The target was thymidylate kinase from Gemmataceae.

Target sequence: MFFSLDGLDGTGKSTQCRLLVDWLNATGYPATGCIDPGGTELGAKIRSLLLDNRQQMHVRTEALLFMASRAELVETVIRPALEAGRIVISDRYLLANVVYQGHAGDLDPDALWSIGSFSTHGMNPDHIFLLDLPSDQAHQRLVRPHDRMEAKGSTFRERVRQGFLREASRRPDQITIVDASAEIDVVFANLQQLIRPFLER

Starting nanobody, numbered sequentially along the chain: EVQLVESGGGLVQPGGSLRLSCAASGFDIGYYEMSWVRQAPGKGLEWVSYISRGGNTINYADSVKGRFTISRDNSKNTLYLQMNSLRAEDTASYYCAREGSQLSNEVVWGQGTLVTVSS

Structure prediction before any mutation:
Amino acid sequence: MFFSLDGLDGTGKSTQCRLLVDWLNATGYPATGCIDPGGTELGAKIRSLLLDNRQQMHVRTEALLFMASRAELVETVIRPALEAGRIVISDRYLLANVVYQGHAGDLDPDALWSIGSFSTHGMNPDHIFLLDLPSDQAHQRLVRPHDRMEAKGSTFRERVRQGFLREASRRPDQITIVDASAEIDVVFANLQQLIRPFLER
Amino acid sequence: EVQLVESGGGLVQPGGSLRLSCAASGFDIGYYEMSWVRQAPGKGLEWVSYISRGGNTINYADSVKGRFTISRDNSKNTLYLQMNSLRAEDTASYYCAREGSQLSNEVVWGQGTLVTVSS
Repeated sequence: MFFSLDGLDGTGKSTQCRLLVDWLNATGYPATGCIDPGGTELGAKIRSLLLDNRQQMHVRTEALLFMASRAELVETVIRPALEAGRIVISDRYLLANVVYQGHAGDLDPDALWSIGSFSTHGMNPDHIFLLDLPSDQAHQRLVRPHDRMEAKGSTFRERVRQGFLREASRRPDQITIVDASAEIDVVFANLQQLIRPFLER
Repeated sequence: EVQLVESGGGLVQPGGSLRLSCAASGFDIGYYEMSWVRQAPGKGLEWVSYISRGGNTINYADSVKGRFTISRDNSKNTLYLQMNSLRAEDTASYYCAREGSQLSNEVVWGQGTLVTVSS
């Protein structure tokens, strides 16, 4: 059983991944967490290239570096864990690539899904949990303009969010939107409730 | 040093036009998503326009759509905002912004250039 969590930065993905892995292990379901990109020795080097502000690259190169990190993660971490009967919880996966480099970055999302299928040798999550801040727009409208424009409040961030929502609407049986505006323990409880039916199968 | 410097602001009458420039140094603008953002006196920041790093996706706020045109010249490392049919409500400081990325949330801001639309 393979799940991924996705969404914008600041939605609590890494925290929720850790909480879910701990919960599964504590309740008798062997589980492993991983992070995309990174999560392997090679992947960490690739992540460093992507983070280096002095390393400029075209969006196609960026997309392929994410794909390369994911290919290594799949073959050396995810696939072995699944074959050992463990549940895998990934902090991001192919969906983020499609959204950040496709919808927000001008590459064709369908091409990225296709290249991603090759790169992962067809390894897909059984389900994707998209952590979303649906009240974010409501708060922006209710808060005076001085108070809302931060270094993070950009049109890129909104394009990314809309890209996630569009992919979720296209794949409603594979992607569930989770309200990430609540407290950490409430979001965690909601994720547990969503995962339980998969464990009973 | 990464820097953005806006220019081209000034006083203009309603219905007039201005072209804002944003000169980038320390990085190549062709590798980043870029935006124009404005702040009217006593107000918060309002997003105005966006251009993707490939240049294929361009968006505008509804308040400026059809009147403003974002563009860039990668050979001059400069972002532009052509503002036509200016209105009093377009009076603001206009800022150029280099957007964050998937792995970094940091937005780089320019110092701004003041546009005043007044008779």

All structures and binding effects here were computed, not measured.

Round 1 tried S35Y/L103E. The binder's S35 only grazed the target's T155, while L103 in CDR3 nestled among the target's P37, R47, L50, L51 and F66. With these changes, predicted binding appeared diminished. The complex could not be modelled reliably. Burying a charge in that largely hydrophobic pocket was probably costly, though the bulky tyrosine may have contributed.

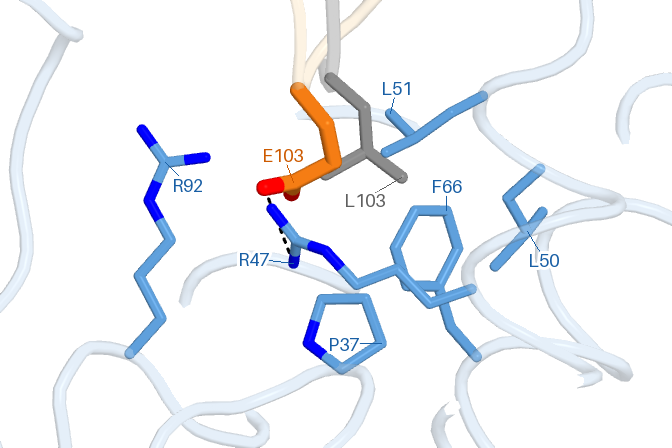
L103E near the target's P37, R47, L50, L51 and F66, with the old side chain gray, the new one orange and target residues blue. Only one of the repeated predictions is pictured each time, with dashes for its possible hydrogen bonds; the description keeps to bonds found in a majority of the models.

Round 2 was S52D/T57H in CDR2, where both original residues hydrogen bonded to the target's D106. When this pair was applied, predicted binding went down. H57 still touched the target's R159 but lost the bonds to D106, and D52 put a negative charge beside that aspartate. Both plausibly hurt.

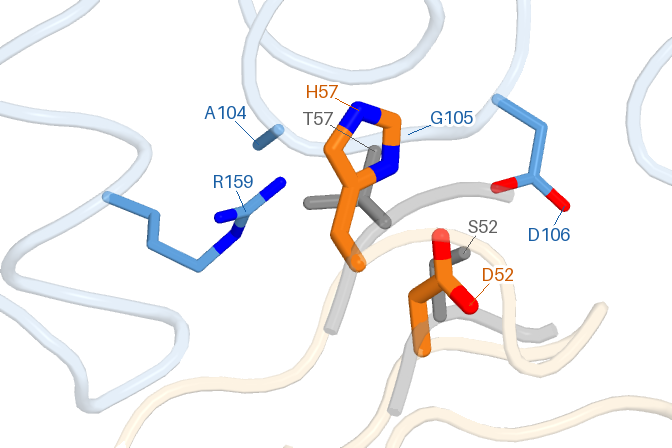
T57H and S52D by the target's D106 and R159.

Round 3 tested Y31L/S35L in CDR1. Y31 lay against the target's Q56, M57 and H58, and S35 was marginal to the interface. The computed call was much worse. No dependable pose emerged, so contacts could not show which leucine was responsible.

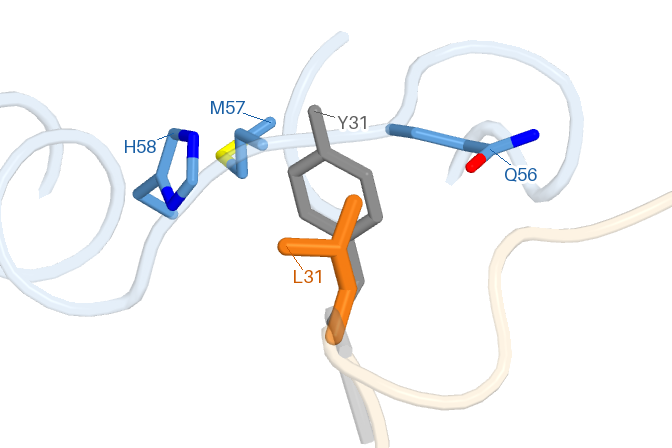
Y31L beside the target's Q56, M57 and H58.

Round 4 combined D28Y/Y50H/G55L. D28's backbone bonded to the target's Q56, and G55 brushed its D106. Y50 in CDR2 bonded to the target's A104 backbone and leaned on T155, F156 and R159. In their presence, modelled binding appeared essentially unaffected. Y28 kept the backbone bond, L55 made one to D106, and H50 bonded to R159, which also gained a salt bridge from the binder's E33. These gains may have offset the lost tyrosine contacts.

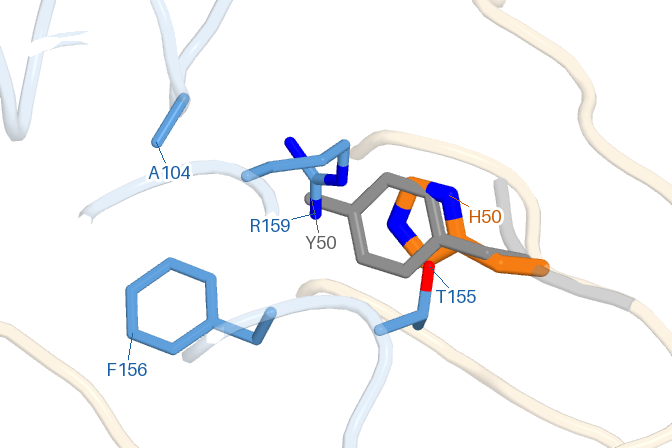
Y50H with the target's A104, T155, F156 and R159.

Round 5 brought G100D/L103I, changing a CDR3 glycine that skimmed the target's F156 and the leucine in the hydrophobic pocket. Once they were applied, predicted binding fell sharply, with no trustworthy pose. Isoleucine's branching may have fitted the pocket poorly, or the loop may have needed glycine's flexibility.

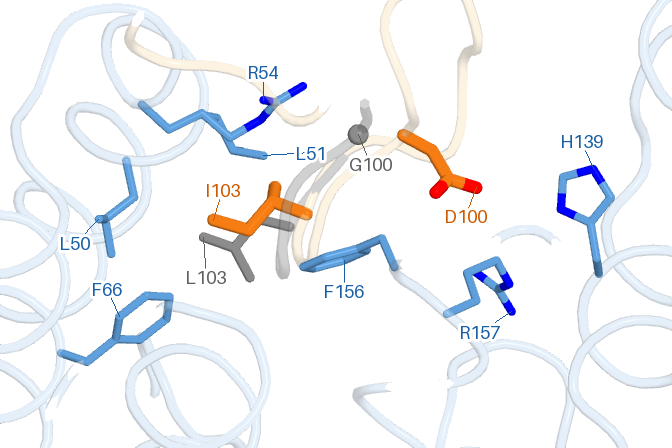
L103I and G100D near the target's L50, L51, F66 and F156.

Round 6 was F27Y/D28E/Y31I. All three CDR1 residues met the target's Q56, F27 only faintly, and Y31 also reached M57 and H58. The predicted call was no real difference. Y27, E28 and I31 all engaged the target's N53, while I31 kept Q56 and M57 but lost H58. The loop seemed to trade contacts, and an aromatic at 31 was apparently dispensable in this combination.

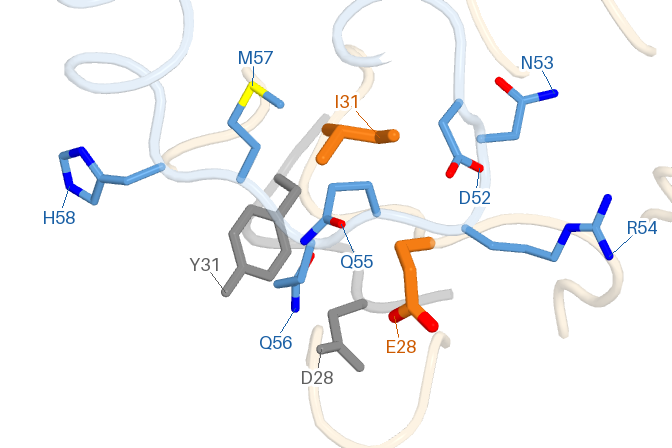
Y31I and D28E along the target's N53, R54, Q56, M57 and H58.

Round 7 tried Y50R/L103Y, replacing the tyrosine beside the target's R159 and the pocket leucine. With this pair present, predicted binding appeared weaker. The pose shifted, Y103 lost the target's R47, and the binder's E99 and N105 lost their contacts with F156 and D9. The E33 salt bridge reappeared, but R50 put a positive charge next to R159. Repulsion and an oversized pocket residue were both plausible causes.

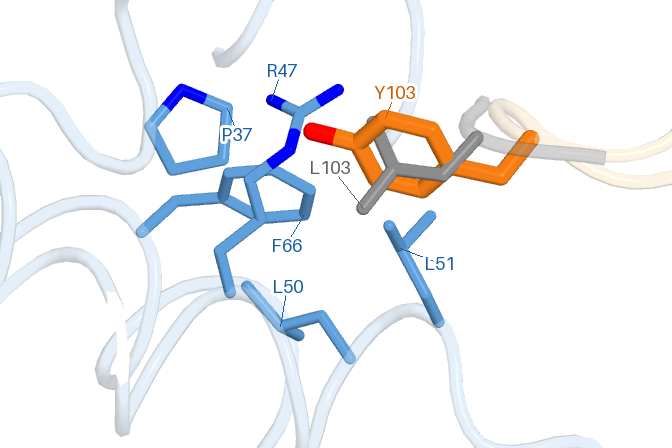
L103Y among the target's P37, R47, L50, L51 and F66.

Round 8 tested Y50W/G54R in CDR2. Y50 rested against the target's T155, F156 and R159, while G54 had no stable partner. Applying them sent predicted binding steeply down, and the binder could not be placed with confidence. Tryptophan may have been too large, but the arginine's effect could not be separated out.

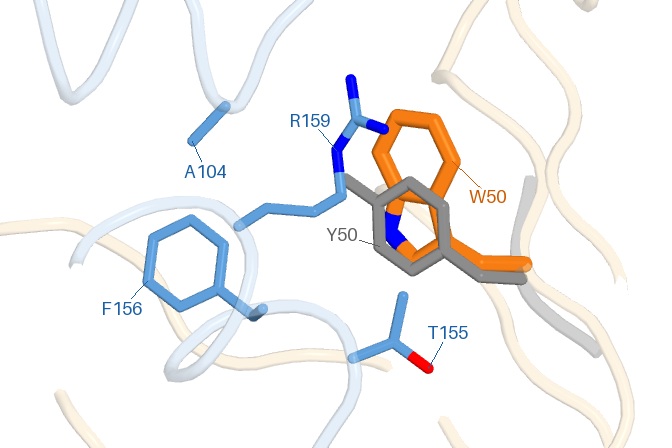
Y50W near the target's A104, T155, F156 and R159.

Round 9 was Y32F/E99L. Y32 in CDR1 lightly touched the target's N53 and Q56, and E99 in CDR3 lay against its F156. The computed call was far worse. There was no reliable complex to inspect. Both changes removed polar groups, which may have mattered more than those modest contacts suggested.

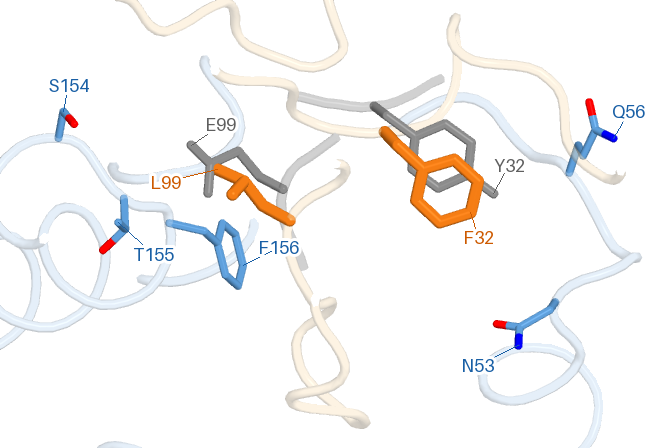
E99L and Y32F near the target's N53, Q56, S154 and F156.

Round 10 combined D28T/G54L/Q102E. D28 had its backbone bond to the target's Q56, and G54 lacked a partner. Q102 in CDR3 sat against the target's F66 and Y100 and hydrogen bonded to Q101. In their presence, predicted binding appeared enhanced, and this became the best design so far. E102 kept those contacts and added a salt bridge to the target's R92. L54 covered V59 and made a backbone bond to D106, while T28 loosened its hold on Q56. The charge pair and added hydrophobic contact probably helped, though neither was tested alone.

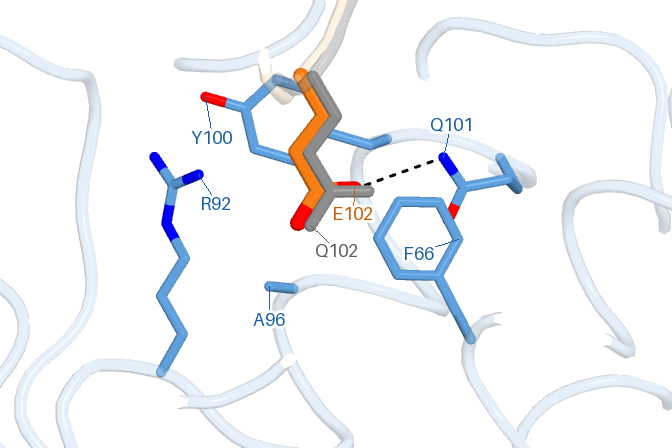
Q102E with the target's F66, R92, Y100 and Q101.

Round 11 added G55R/N56S to that design, at two CDR2 positions whose backbones bonded to the target's D106. With them applied, predicted binding stayed about flat. Both backbone bonds survived and S56 added a side-chain bond, but R55 formed no salt bridge. The grip here seemed to depend mostly on the main chain.

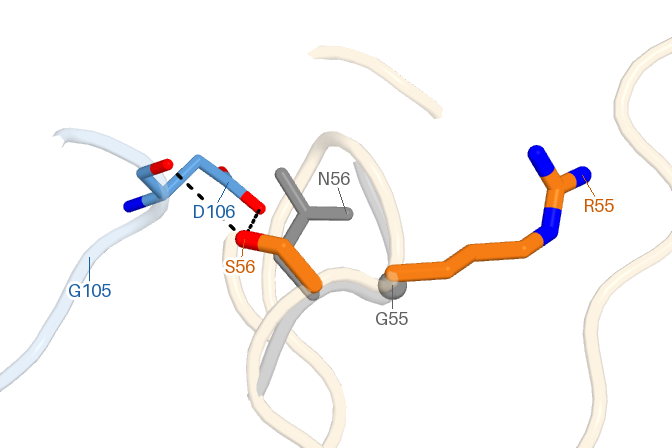
N56S and G55R beside the target's G105 and D106.

Round 12 tried S104N/N105P/V107I in CDR3. S104 and V107 had no lasting contacts, while N105 now bonded to the target's D9 and R157 and touched L142. The modelled call was about the same. In a shifted pose, N104 reached the target's L51 and I107 its M149, while P105 only grazed D9. The gains and losses perhaps cancelled.

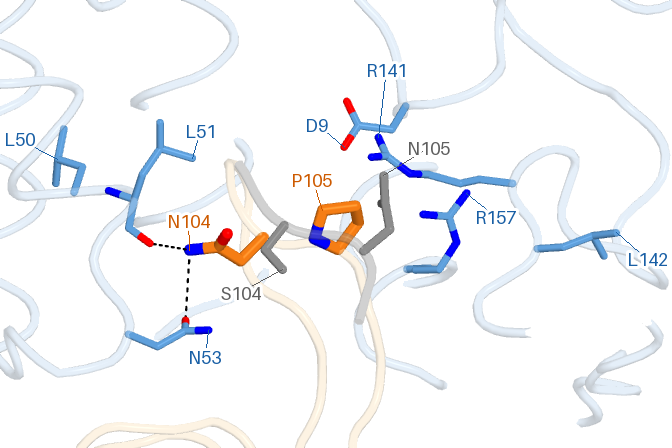
N105P and S104N near the target's D9, L51, L142 and R157.

Round 13 tested Y50A/N105P on the round 10 design, removing the tyrosine's contacts with the target's A104, T155, F156 and R159 and the asparagine's bonds to D9 and R157. With both present, predicted binding appeared stronger, making this the best design so far. The pose shifted, A50 had no consistent contact, and P105 rested on D9. The binder's E33 formed a salt bridge with R159, and its Y31 and L54 reached the target's H58. That bridge had also appeared with H50 and R50 without a net gain, so it was not the whole explanation. Alanine may have let the surfaces settle while proline stiffened CDR3.

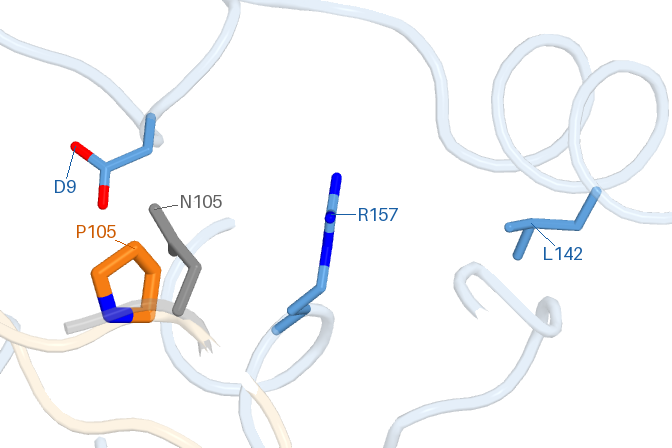
N105P near the target's D9, L142 and R157.

Round 14 was N56H/G100R. N56 bonded to the target's D106, and G100 skimmed its F156. When they were applied, predicted binding dropped. H56 lost the bond to D106's backbone. R100 gained a salt bridge to the target's E150 but sat close to the positive R157. That repulsion or, as in round 5, the loss of glycine may have outweighed the new contacts.

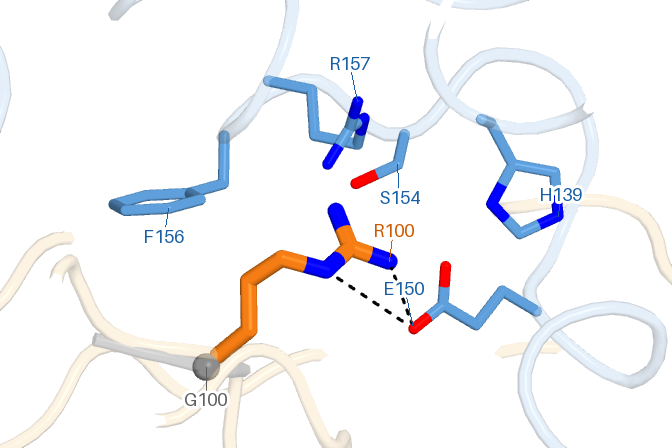
G100R with the target's E150, F156 and R157.

Round 15 applied F27Q/N56K to the round 13 design. F27 scarcely reached the target's Q56, and N56 held D106. The computed call was better, and both changes were kept. Q27 hydrogen bonded to the target's N53, and the binder's T28 gained a backbone bond to the same residue. K56 preserved the asparagine's contacts without forming a salt bridge. The firmer CDR1 attachment was the likelier cause, though lysine's charge may have suited the nearby aspartate.

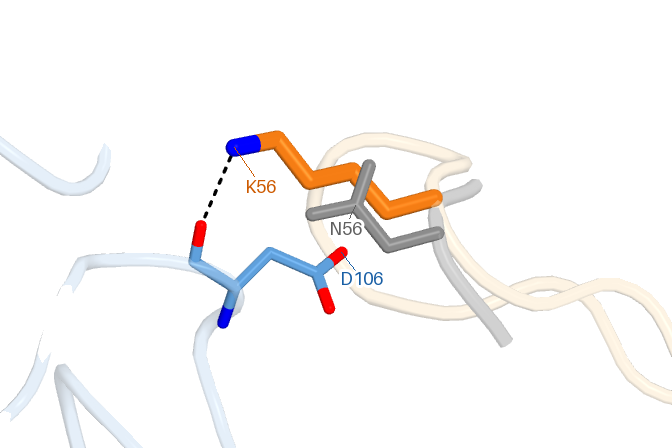
N56K beside the target's D106.

That design was the overall best, carrying F27Q/D28T/Y50A/G54L/N56K/Q102E/N105P. It was predicted to bind far better than the start, with a confidently modelled interface.

Final sequence: EVQLVESGGGLVQPGGSLRLSCAASGQTIGYYEMSWVRQAPGKGLEWVSAISRLGKTINYADSVKGRFTISRDNSKNTLYLQMNSLRAEDTASYYCAREGSELSPEVVWGQGTLVTVSS

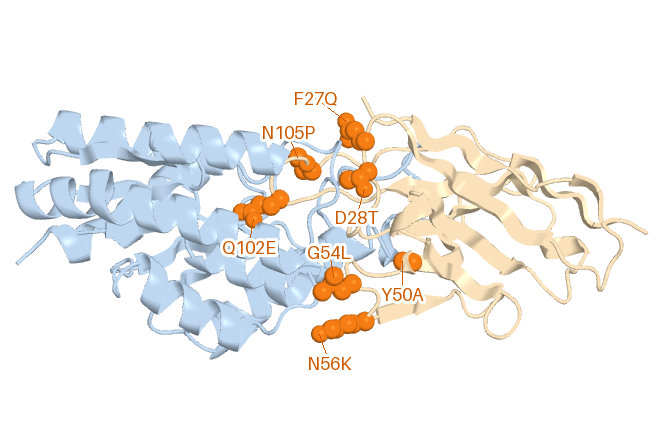
The final complex, with the target pale blue, the binder pale orange and side chains that differ from the start as orange spheres.

For this target, the predictions favored a CDR3 with leucine at 103 in the pocket around the target's L50, L51 and F66, glutamate at 102 facing its R92, and proline at 105 by its D9. In CDR2 they favored S52 and backbone bonds from positions 54 to 56 around the target's D106, R53 paired with its E62, leucine at 54 over its V59, and a small residue at 50, with the binder's E33 meeting the target's R159. In CDR1, polar residues at 27, 28 and 32 suited the target's N53 to Q56 loop.

The predictions argued against an acid beside the target's D106, positive charges beside its R157 or R159, tryptophan at binder position 50, and replacing the binder's S35, E99, G100 or L103. Every round changed several residues together, so these preferences for single positions remained inferences.